# Fitting a nanobody to the helices of a KfrA domain

The site on this target, a Vibrio protein containing a KfrA N-terminal DNA-binding domain, poses a problem of mixed chemistry. Its helices display leucines and isoleucines among charged and polar side chains, so a binder has to cover hydrocarbon without stranding the polar groups beside it.

Target sequence: MKTAKPTAEQRLHEALNRLINGEPTKVKSKGQLTLNKINKEAGLGHSYIHKFPRLIEEATPIIEKYNQDRKLLLNNYLNIKEVELSELEKLRIEVNRERDLKDKYRNQKEDLEIKLKKLESLNNTLMYRVFELQNDINSSVTYMLENKV

Starting nanobody: QVQLVETGGGLVQTGGSLRLSCKASGRTSILKDVGWFRQAPGKERDFVAKIVLDVDTTTYADSVKGRFTISRDNASNMVYLLMNNLKPEDTAVYYCAAARNYSLLPELTELWDYWGQGTQVTVSS

Modelled complex:
């Protein structure tokens, strides 16, 4: 009966398949699939995978296809993203333009409100001054009439 | 569920040729590797050849290199083993096998998930 303990080669086999299925346990999924990444995922010492040239020969076409497929998928994603960014860029410019226009009108409104309040205050002041002058005239007329003669 | 059925076995003279066929049926889209093993009486099941389905690369046991050729037909889900220059030592039951994972260590039978029933090849002197 063969033991259940995996050999270094079995650990490398399992590591490659975990990486291809997107389920790595010891390394990050980012970037290209490389022999070094497989070695690290298997938990083996530095450059240990190079002791197994037959395994490398078996793995190489699989690694190349994975990286080629990943590159094609990434290029398709980036092309979709570039279209979305161009449209978002145009919309962002338009939003900024509308915001600037809105701010301009808001400032004009605030300026007009200030002017209106100043005119109301002046109008009130002028009404009181007219009232005061009317009282002065009435008093003067009364004095003149009393002294006549 | 994947089923593998071998055909093409038989009796052949030393130096002759024979072509084995393996038809895969069921959920064959999950398969990564297909290969051939053989088992002589009283011996363990030995790796003969494999093909990696998505890249079409092939691997052969040293004892059959240059004599045997593995190939496939995508349209029919068929894998073939063309055996040339047969020797009495090639006498065995030949099995088709398939795996859901890439079999980097193809000699290890436990890495192969599905097996056919086998077909007898007898090479007479």
């Amino acid at each position: 009966m063969k033991t259940a303990k995996p050999t270094a080669e079995q650990r490398l086999h399992e590591a490659l398949n975990r990486l291809i299925n997107g389920e790595p346990t010891k390394v990050k999924s980012k970037g290209q699939l490389t022999l070094n990444k497989i070695n690290k995922e298997a938990g083996l010492g530095h450059s240990y995978i190079h002791k197994f040239p037959r395994l490398i020969e078996e793995a190489t076409p699989i690694i190349e296809k994975y990286n080629q497929d990943r590159k094609l998928l990434l290029n398709n994603y980036l092309n979709i993203k570039e279209v979305e960014l161009s449209e978002l860029e145009k919309l962002r410019i338009e939003v900024n333009r509308e915001r600037d226009l809105k701010d301009k009108y808001r400032n004009q409104k605030e300026d007009l409100e200030i002017k209106l309040k100043k005119l109301e205050s002046l109008n009130n002041t002028l009404m009181y001054r007219v009232f005061e002058l009317q009282n002065d005239i009435n008093s003067s007329v009364t004095y003149m009439l009393e002294n006549k003669v | 569920q994947v089923q593998l059925v071998e055909t093409g076995g038989g009796l052949v003279q030393t130096g002759g040729s024979l072509r084995l066929s393996c038809k895969a049926s069921g959920r064959t889209s999950i398969l990564k590797d297909v290969g051939w093993f053989r088992q002589a009486p009283g011996k363990e099941r030995d790796f003969v050849a494999k093909i990696v389905l998505d890249v079409d690369t092939t691997t052969y046991a040293d004892s059959v290199k240059g004599r045997f050729t593995i190939s496939r037909d995508n349209a029919s889900n068929m894998v073939y083993l063309l055996m040339n220059n047969l020797k009495p030592e090639d006498t065995a039951v030949y099995y088709c096998a398939a795996a859901r994972n890439y079999s980097l260590l193809p000699e290890l039978t436990e890495l192969w998930d599905y097996w056919g029933q086998g077909t007898q090849v007898t090479v007479s002197s």

Numbering runs sequentially along each chain, not by an antibody scheme. All structures and binding changes here are computed predictions, not experimental observations.

At the start, the nanobody's CDR2 lies along the target from Glu58 to Lys65, while CDR3 covers Glu9 to Ile20 and reaches across to Arg54 through Ile62. Each mutant is made from, and compared with, the best design so far, the baseline.

## L105R

By the model's reckoning, L105R binds far more weakly than the baseline. Leu105 in CDR3 rests against the target's Glu9 and Gln10. Arginine might seem a natural partner for that glutamate, but the mutant cannot be placed reliably, suggesting that leucine's compact, nonpolar surface matters more than an opposite charge.

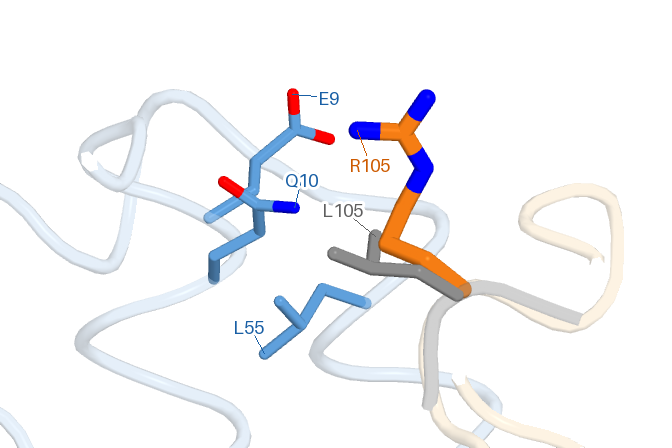
L105R laid onto the earlier design's pose, with the old side chain gray, the new one orange, and target Glu9, Gln10 and Leu55 blue. These views use one predicted model apiece and draw its polar contacts as dashes; a bond that most other predictions lack is treated as absent in the text.

## K50I

In the K50I mutant, predicted recognition of the target is much poorer. Lys50 in CDR2 forms a salt bridge with the target's Glu58, and with isoleucine no convincing complex emerges. The swap probably leaves that carboxylate at the interface without its countercharge.

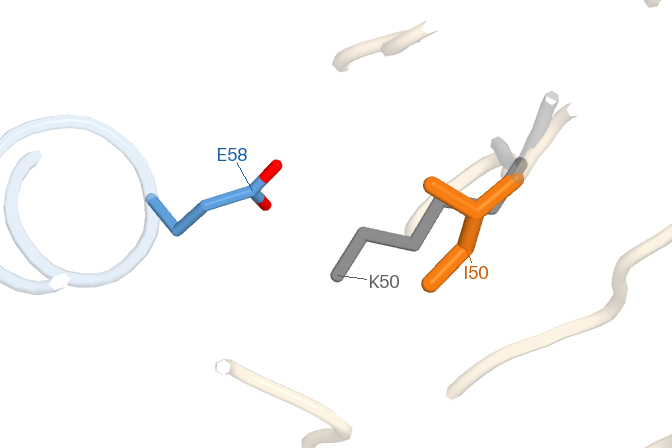
K50I beside target Glu58.

## D54Y

D54Y behaves in the model as a greatly improved binder and becomes the baseline. Asp54 in CDR2 merely leans on the target's Lys65. Tyrosine lies against both Lys65 and Tyr66 and hydrogen-bonds to their backbone and to Asp69. Nearby, the binder's Val52 gains contact with Ile62, and Val55 with Pro61 and Ile62. A ring that offers both broad surface and a hydroxyl seems to seat the whole loop better.

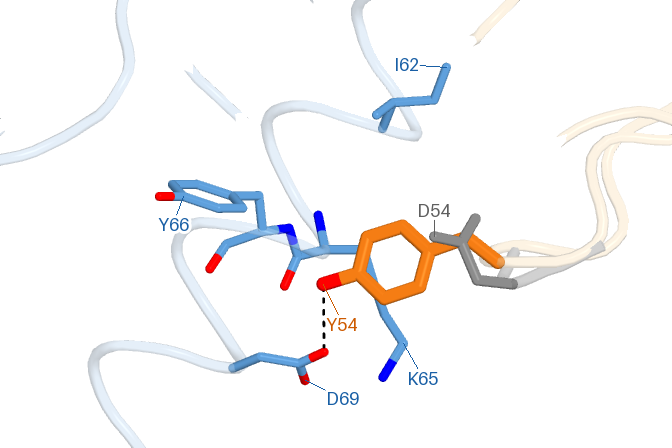
D54Y near target Ile62, Lys65, Tyr66 and Asp69, with the old binder laid onto the new pose.

## S103V

S103V is computed to bind more strongly and is carried forward alongside Tyr54. Ser103 in CDR3 only grazes the target's His13, and valine just brushes His13 and Glu58. These contacts hardly explain the gain; perhaps a β-branched side chain steadies the loop.

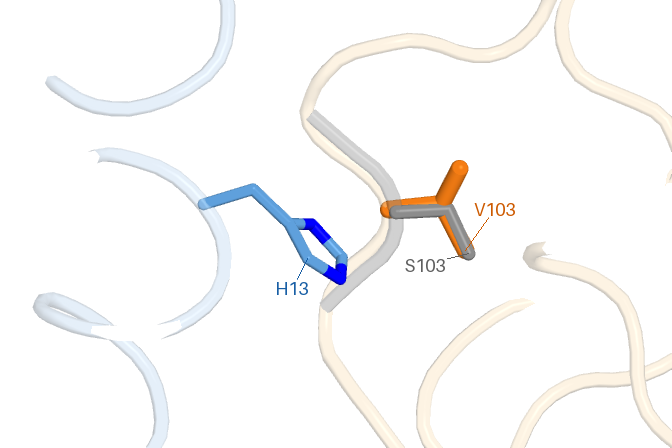
S103V beside target His13.

## V55S

With V55S, modelled recognition falls sharply. Val55 in CDR2 nestles against the target's Pro61, Ile62 and Lys65, whereas serine keeps only a glancing contact with Lys65. It is probably too small to cover this largely hydrocarbon patch.

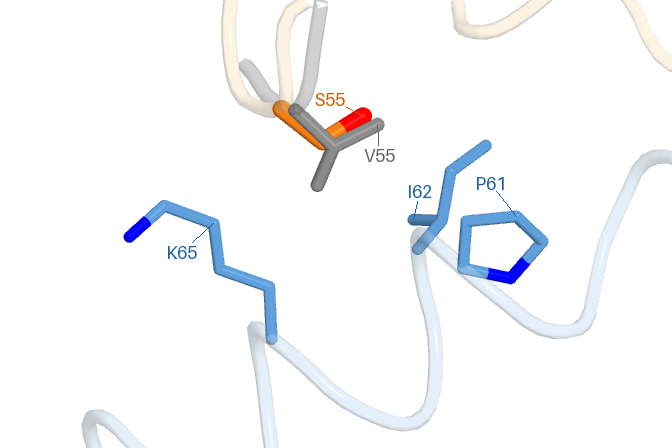
V55S with target Pro61, Ile62 and Lys65.

## Y54D

The reversion Y54D comes out as a compromised binder in the prediction. Aspartate still touches the target's Lys65 but gives up Tyr66 and the tyrosine's hydrogen bonds, and the binder's Val52 and Val55 lose Ile62. Tyrosine's advantage thus holds with Val103 present, and again appears to extend to its neighbors.

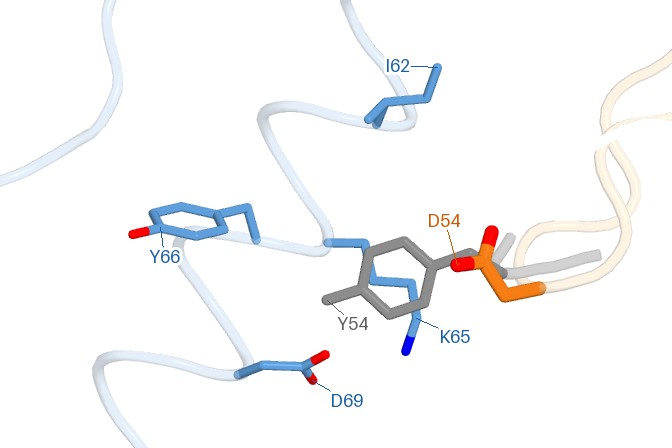
Y54D with target Ile62, Lys65, Tyr66 and Asp69.

## E110W

The model rates E110W about as good a binder as the baseline, so Glu110 stays. Glutamate and tryptophan alike only skim the target's Gln10 from this CDR3 position. A large ring apparently earns nothing where it has so little to lie against.

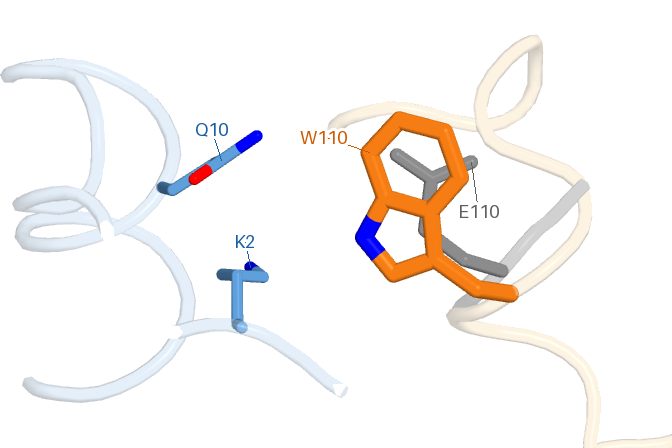
E110W near target Lys2 and Gln10.

## E107H

In E107H, predicted recognition is intact but no better, and the swap is not kept. Glu107 in CDR3 pairs with the target's Arg54 in the starting design, but has no persistent target contact in the present baseline. Neither does histidine, which may be why losing the charge costs nothing evident.

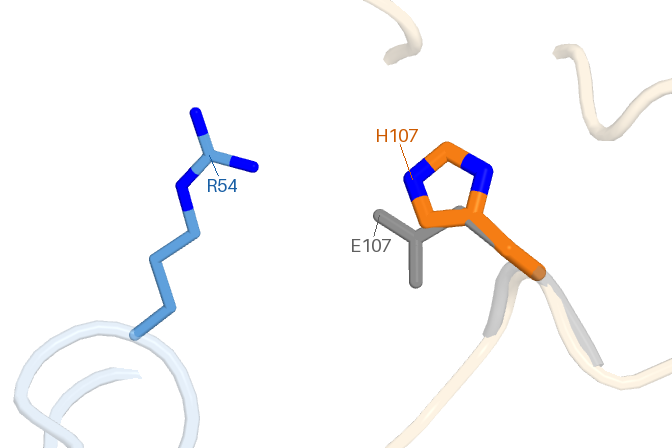
E107H near target Arg54.

## V55T

V55T behaves computationally as the baseline's equal, and valine is retained. Threonine keeps the contacts with the target's Pro61, Ile62 and Lys65, although the pose shifts. Since it shares serine's hydroxyl but valine's branched shape, the earlier loss with serine looks more a matter of size and shape than of polarity.

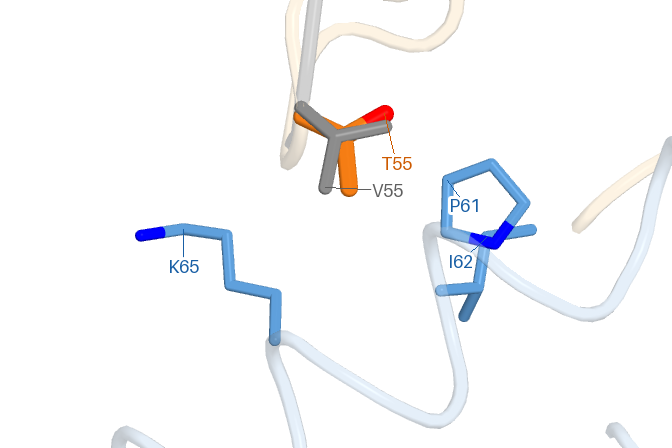
V55T with target Pro61, Ile62 and Lys65.

## L104Y

L104Y is predicted to be a much weaker binder. Leu104 in CDR3 sits among the target's His13, Leu16, Leu55, Glu58 and Ala59, with a backbone hydrogen bond to His13. Tyrosine keeps that bond and most of those neighbors but trades Leu55 for Ile62, while the binder's Leu108 loses Gln10. The longer, flat side chain probably fits this pocket badly and disturbs the loop.

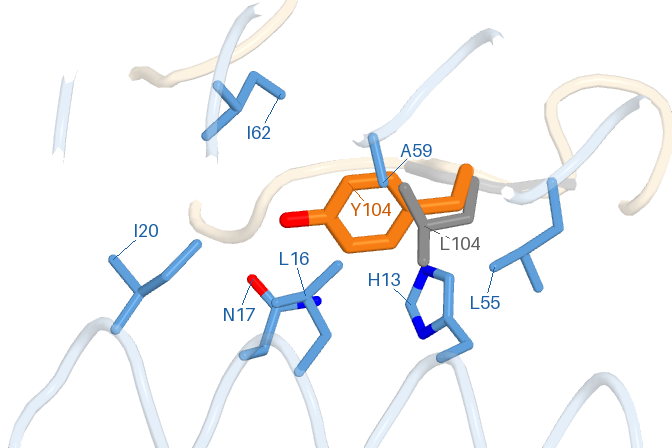
L104Y among target His13, Leu16, Asn17, Ile20, Leu55, Ala59 and Ile62.

## Y102I

Computed recognition is poorer in Y102I. Like Tyr102, isoleucine at this CDR3 position contacts the target's Ile20 and Ile62 and hydrogen-bonds through its backbone to His13 and Asn17. Elsewhere, the binder's Lys32 gains a hydrogen bond to Asn21, while Tyr54 picks up Ile62 but loses its bond to the Lys65 backbone. These exchanges give no clear explanation, though the ring may cover the target's isoleucines more fully.

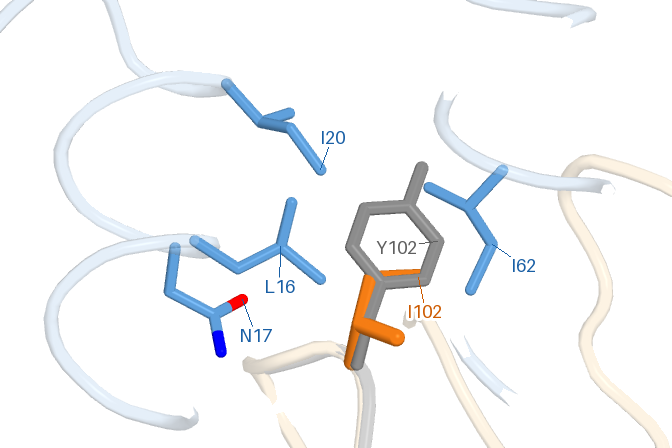
Y102I with target Leu16, Asn17, Ile20 and Ile62.

## V103I

V103I is modelled as a binder equivalent to the baseline, so Val103 remains. Isoleucine makes the same faint contacts with the target's His13 and Glu58. Both side chains are β-branched, which fits the idea of a steadier loop without proving it.

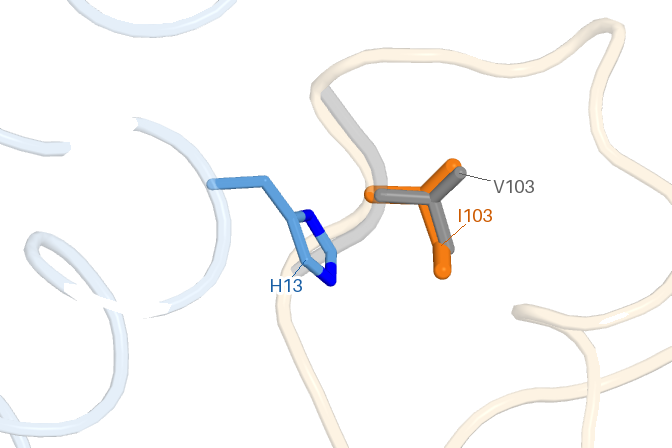
V103I beside target His13.

## N101D

By the model's estimate, N101D binds about as well as the baseline, which stands. Asparagine and aspartate at this CDR3 position both rest against the target's Asn17. Their shapes are nearly identical, and the contact seems indifferent to the added charge.

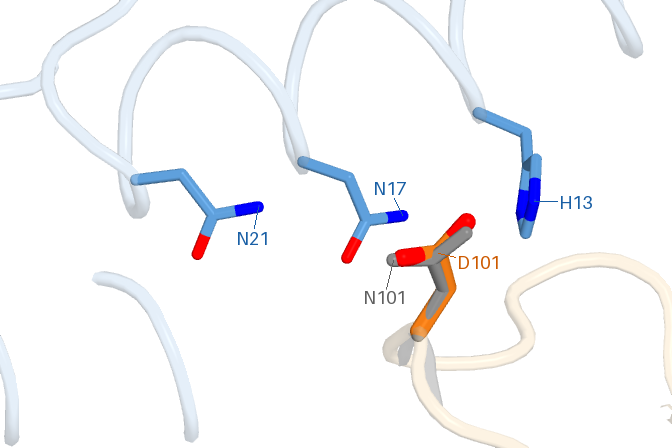
N101D near target His13, Asn17 and Asn21.

## V55W

In V55W, recognition is expected to be far poorer. Tryptophan keeps the target's Ile62 and Lys65, leaves Pro61, and reaches Tyr66 and Asp69, hydrogen-bonding to the latter. Meanwhile the binder's Tyr54 loses its packing against Lys65 and Tyr66 and its bond to the Lys65 backbone. The indole seems to crowd out its neighbor, and new contacts from the binder's Thr57, Tyr102 and Pro106 do not compensate.

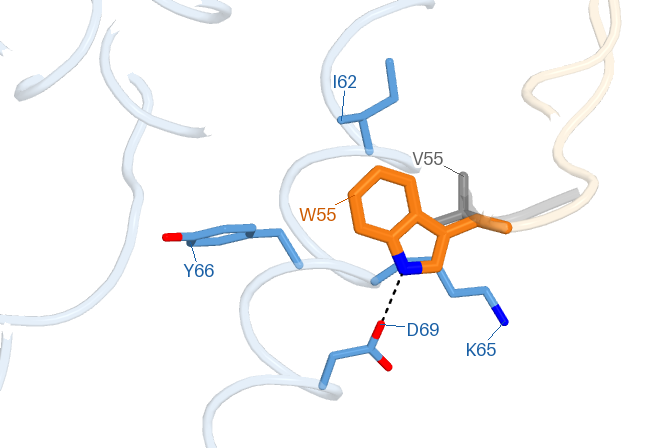
V55W near target Ile62, Lys65, Tyr66 and Asp69, with the old binder laid onto the new pose.

## Y102R

Y102R emerges from the calculation as a severely compromised binder. Tyr102 covers the target's Ile20 and Ile62, but with arginine there is no trustworthy pose to inspect. A flexible, charged side chain is presumably a poor match for that nonpolar surface.

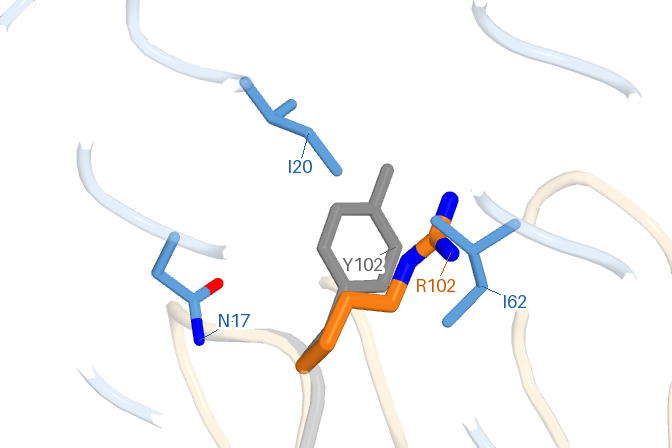
Y102R laid onto the earlier design's pose, near target Asn17, Ile20 and Ile62.

## What this target wants

The best design overall is D54Y/S103V. It is predicted to bind far better than the starting nanobody, with moderate confidence in the modelled interface.

Final nanobody: QVQLVETGGGLVQTGGSLRLSCKASGRTSILKDVGWFRQAPGKERDFVAKIVLYVDTTTYADSVKGRFTISRDNASNMVYLLMNNLKPEDTAVYYCAAARNYVLLPELTELWDYWGQGTQVTVSS

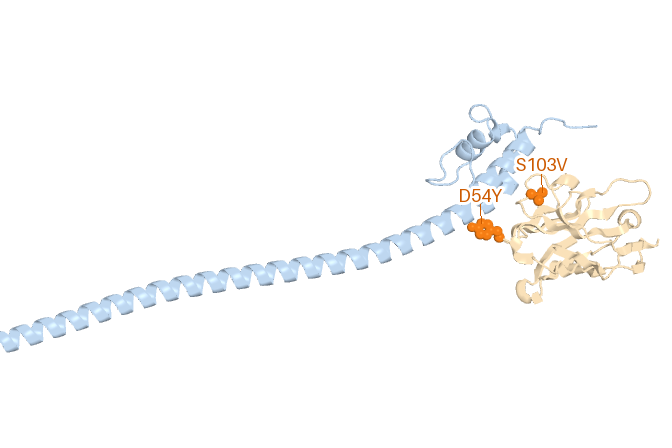
The final complex, with the target pale blue, the binder pale orange and the side chains that differ from the start as orange spheres.

In CDR2, the predictions favor Lys50 to pair with the target's Glu58, Tyr54 to pack and hydrogen-bond around Lys65, Tyr66 and Asp69, and a compact branched residue, valine or threonine, at 55 against Pro61 and Ile62. In CDR3, they favor Tyr102 over the target's Ile20 and Ile62, Leu104 in the pocket by Leu16 and Leu55, and Leu105 against Glu9 and Gln10. Valine or isoleucine suits position 103 despite making little contact. Binder positions 101, 107 and 110 each tolerate the one swap tried, without benefit.

The predictions argue against removing the charge at 50, returning to aspartate at 54, shrinking or greatly enlarging 55, putting tyrosine at 104, trading the ring at 102 for isoleucine, and placing arginine at 102 or 105. Added bulk appears to pay where it reaches fresh target surface without displacing a well-seated neighbor.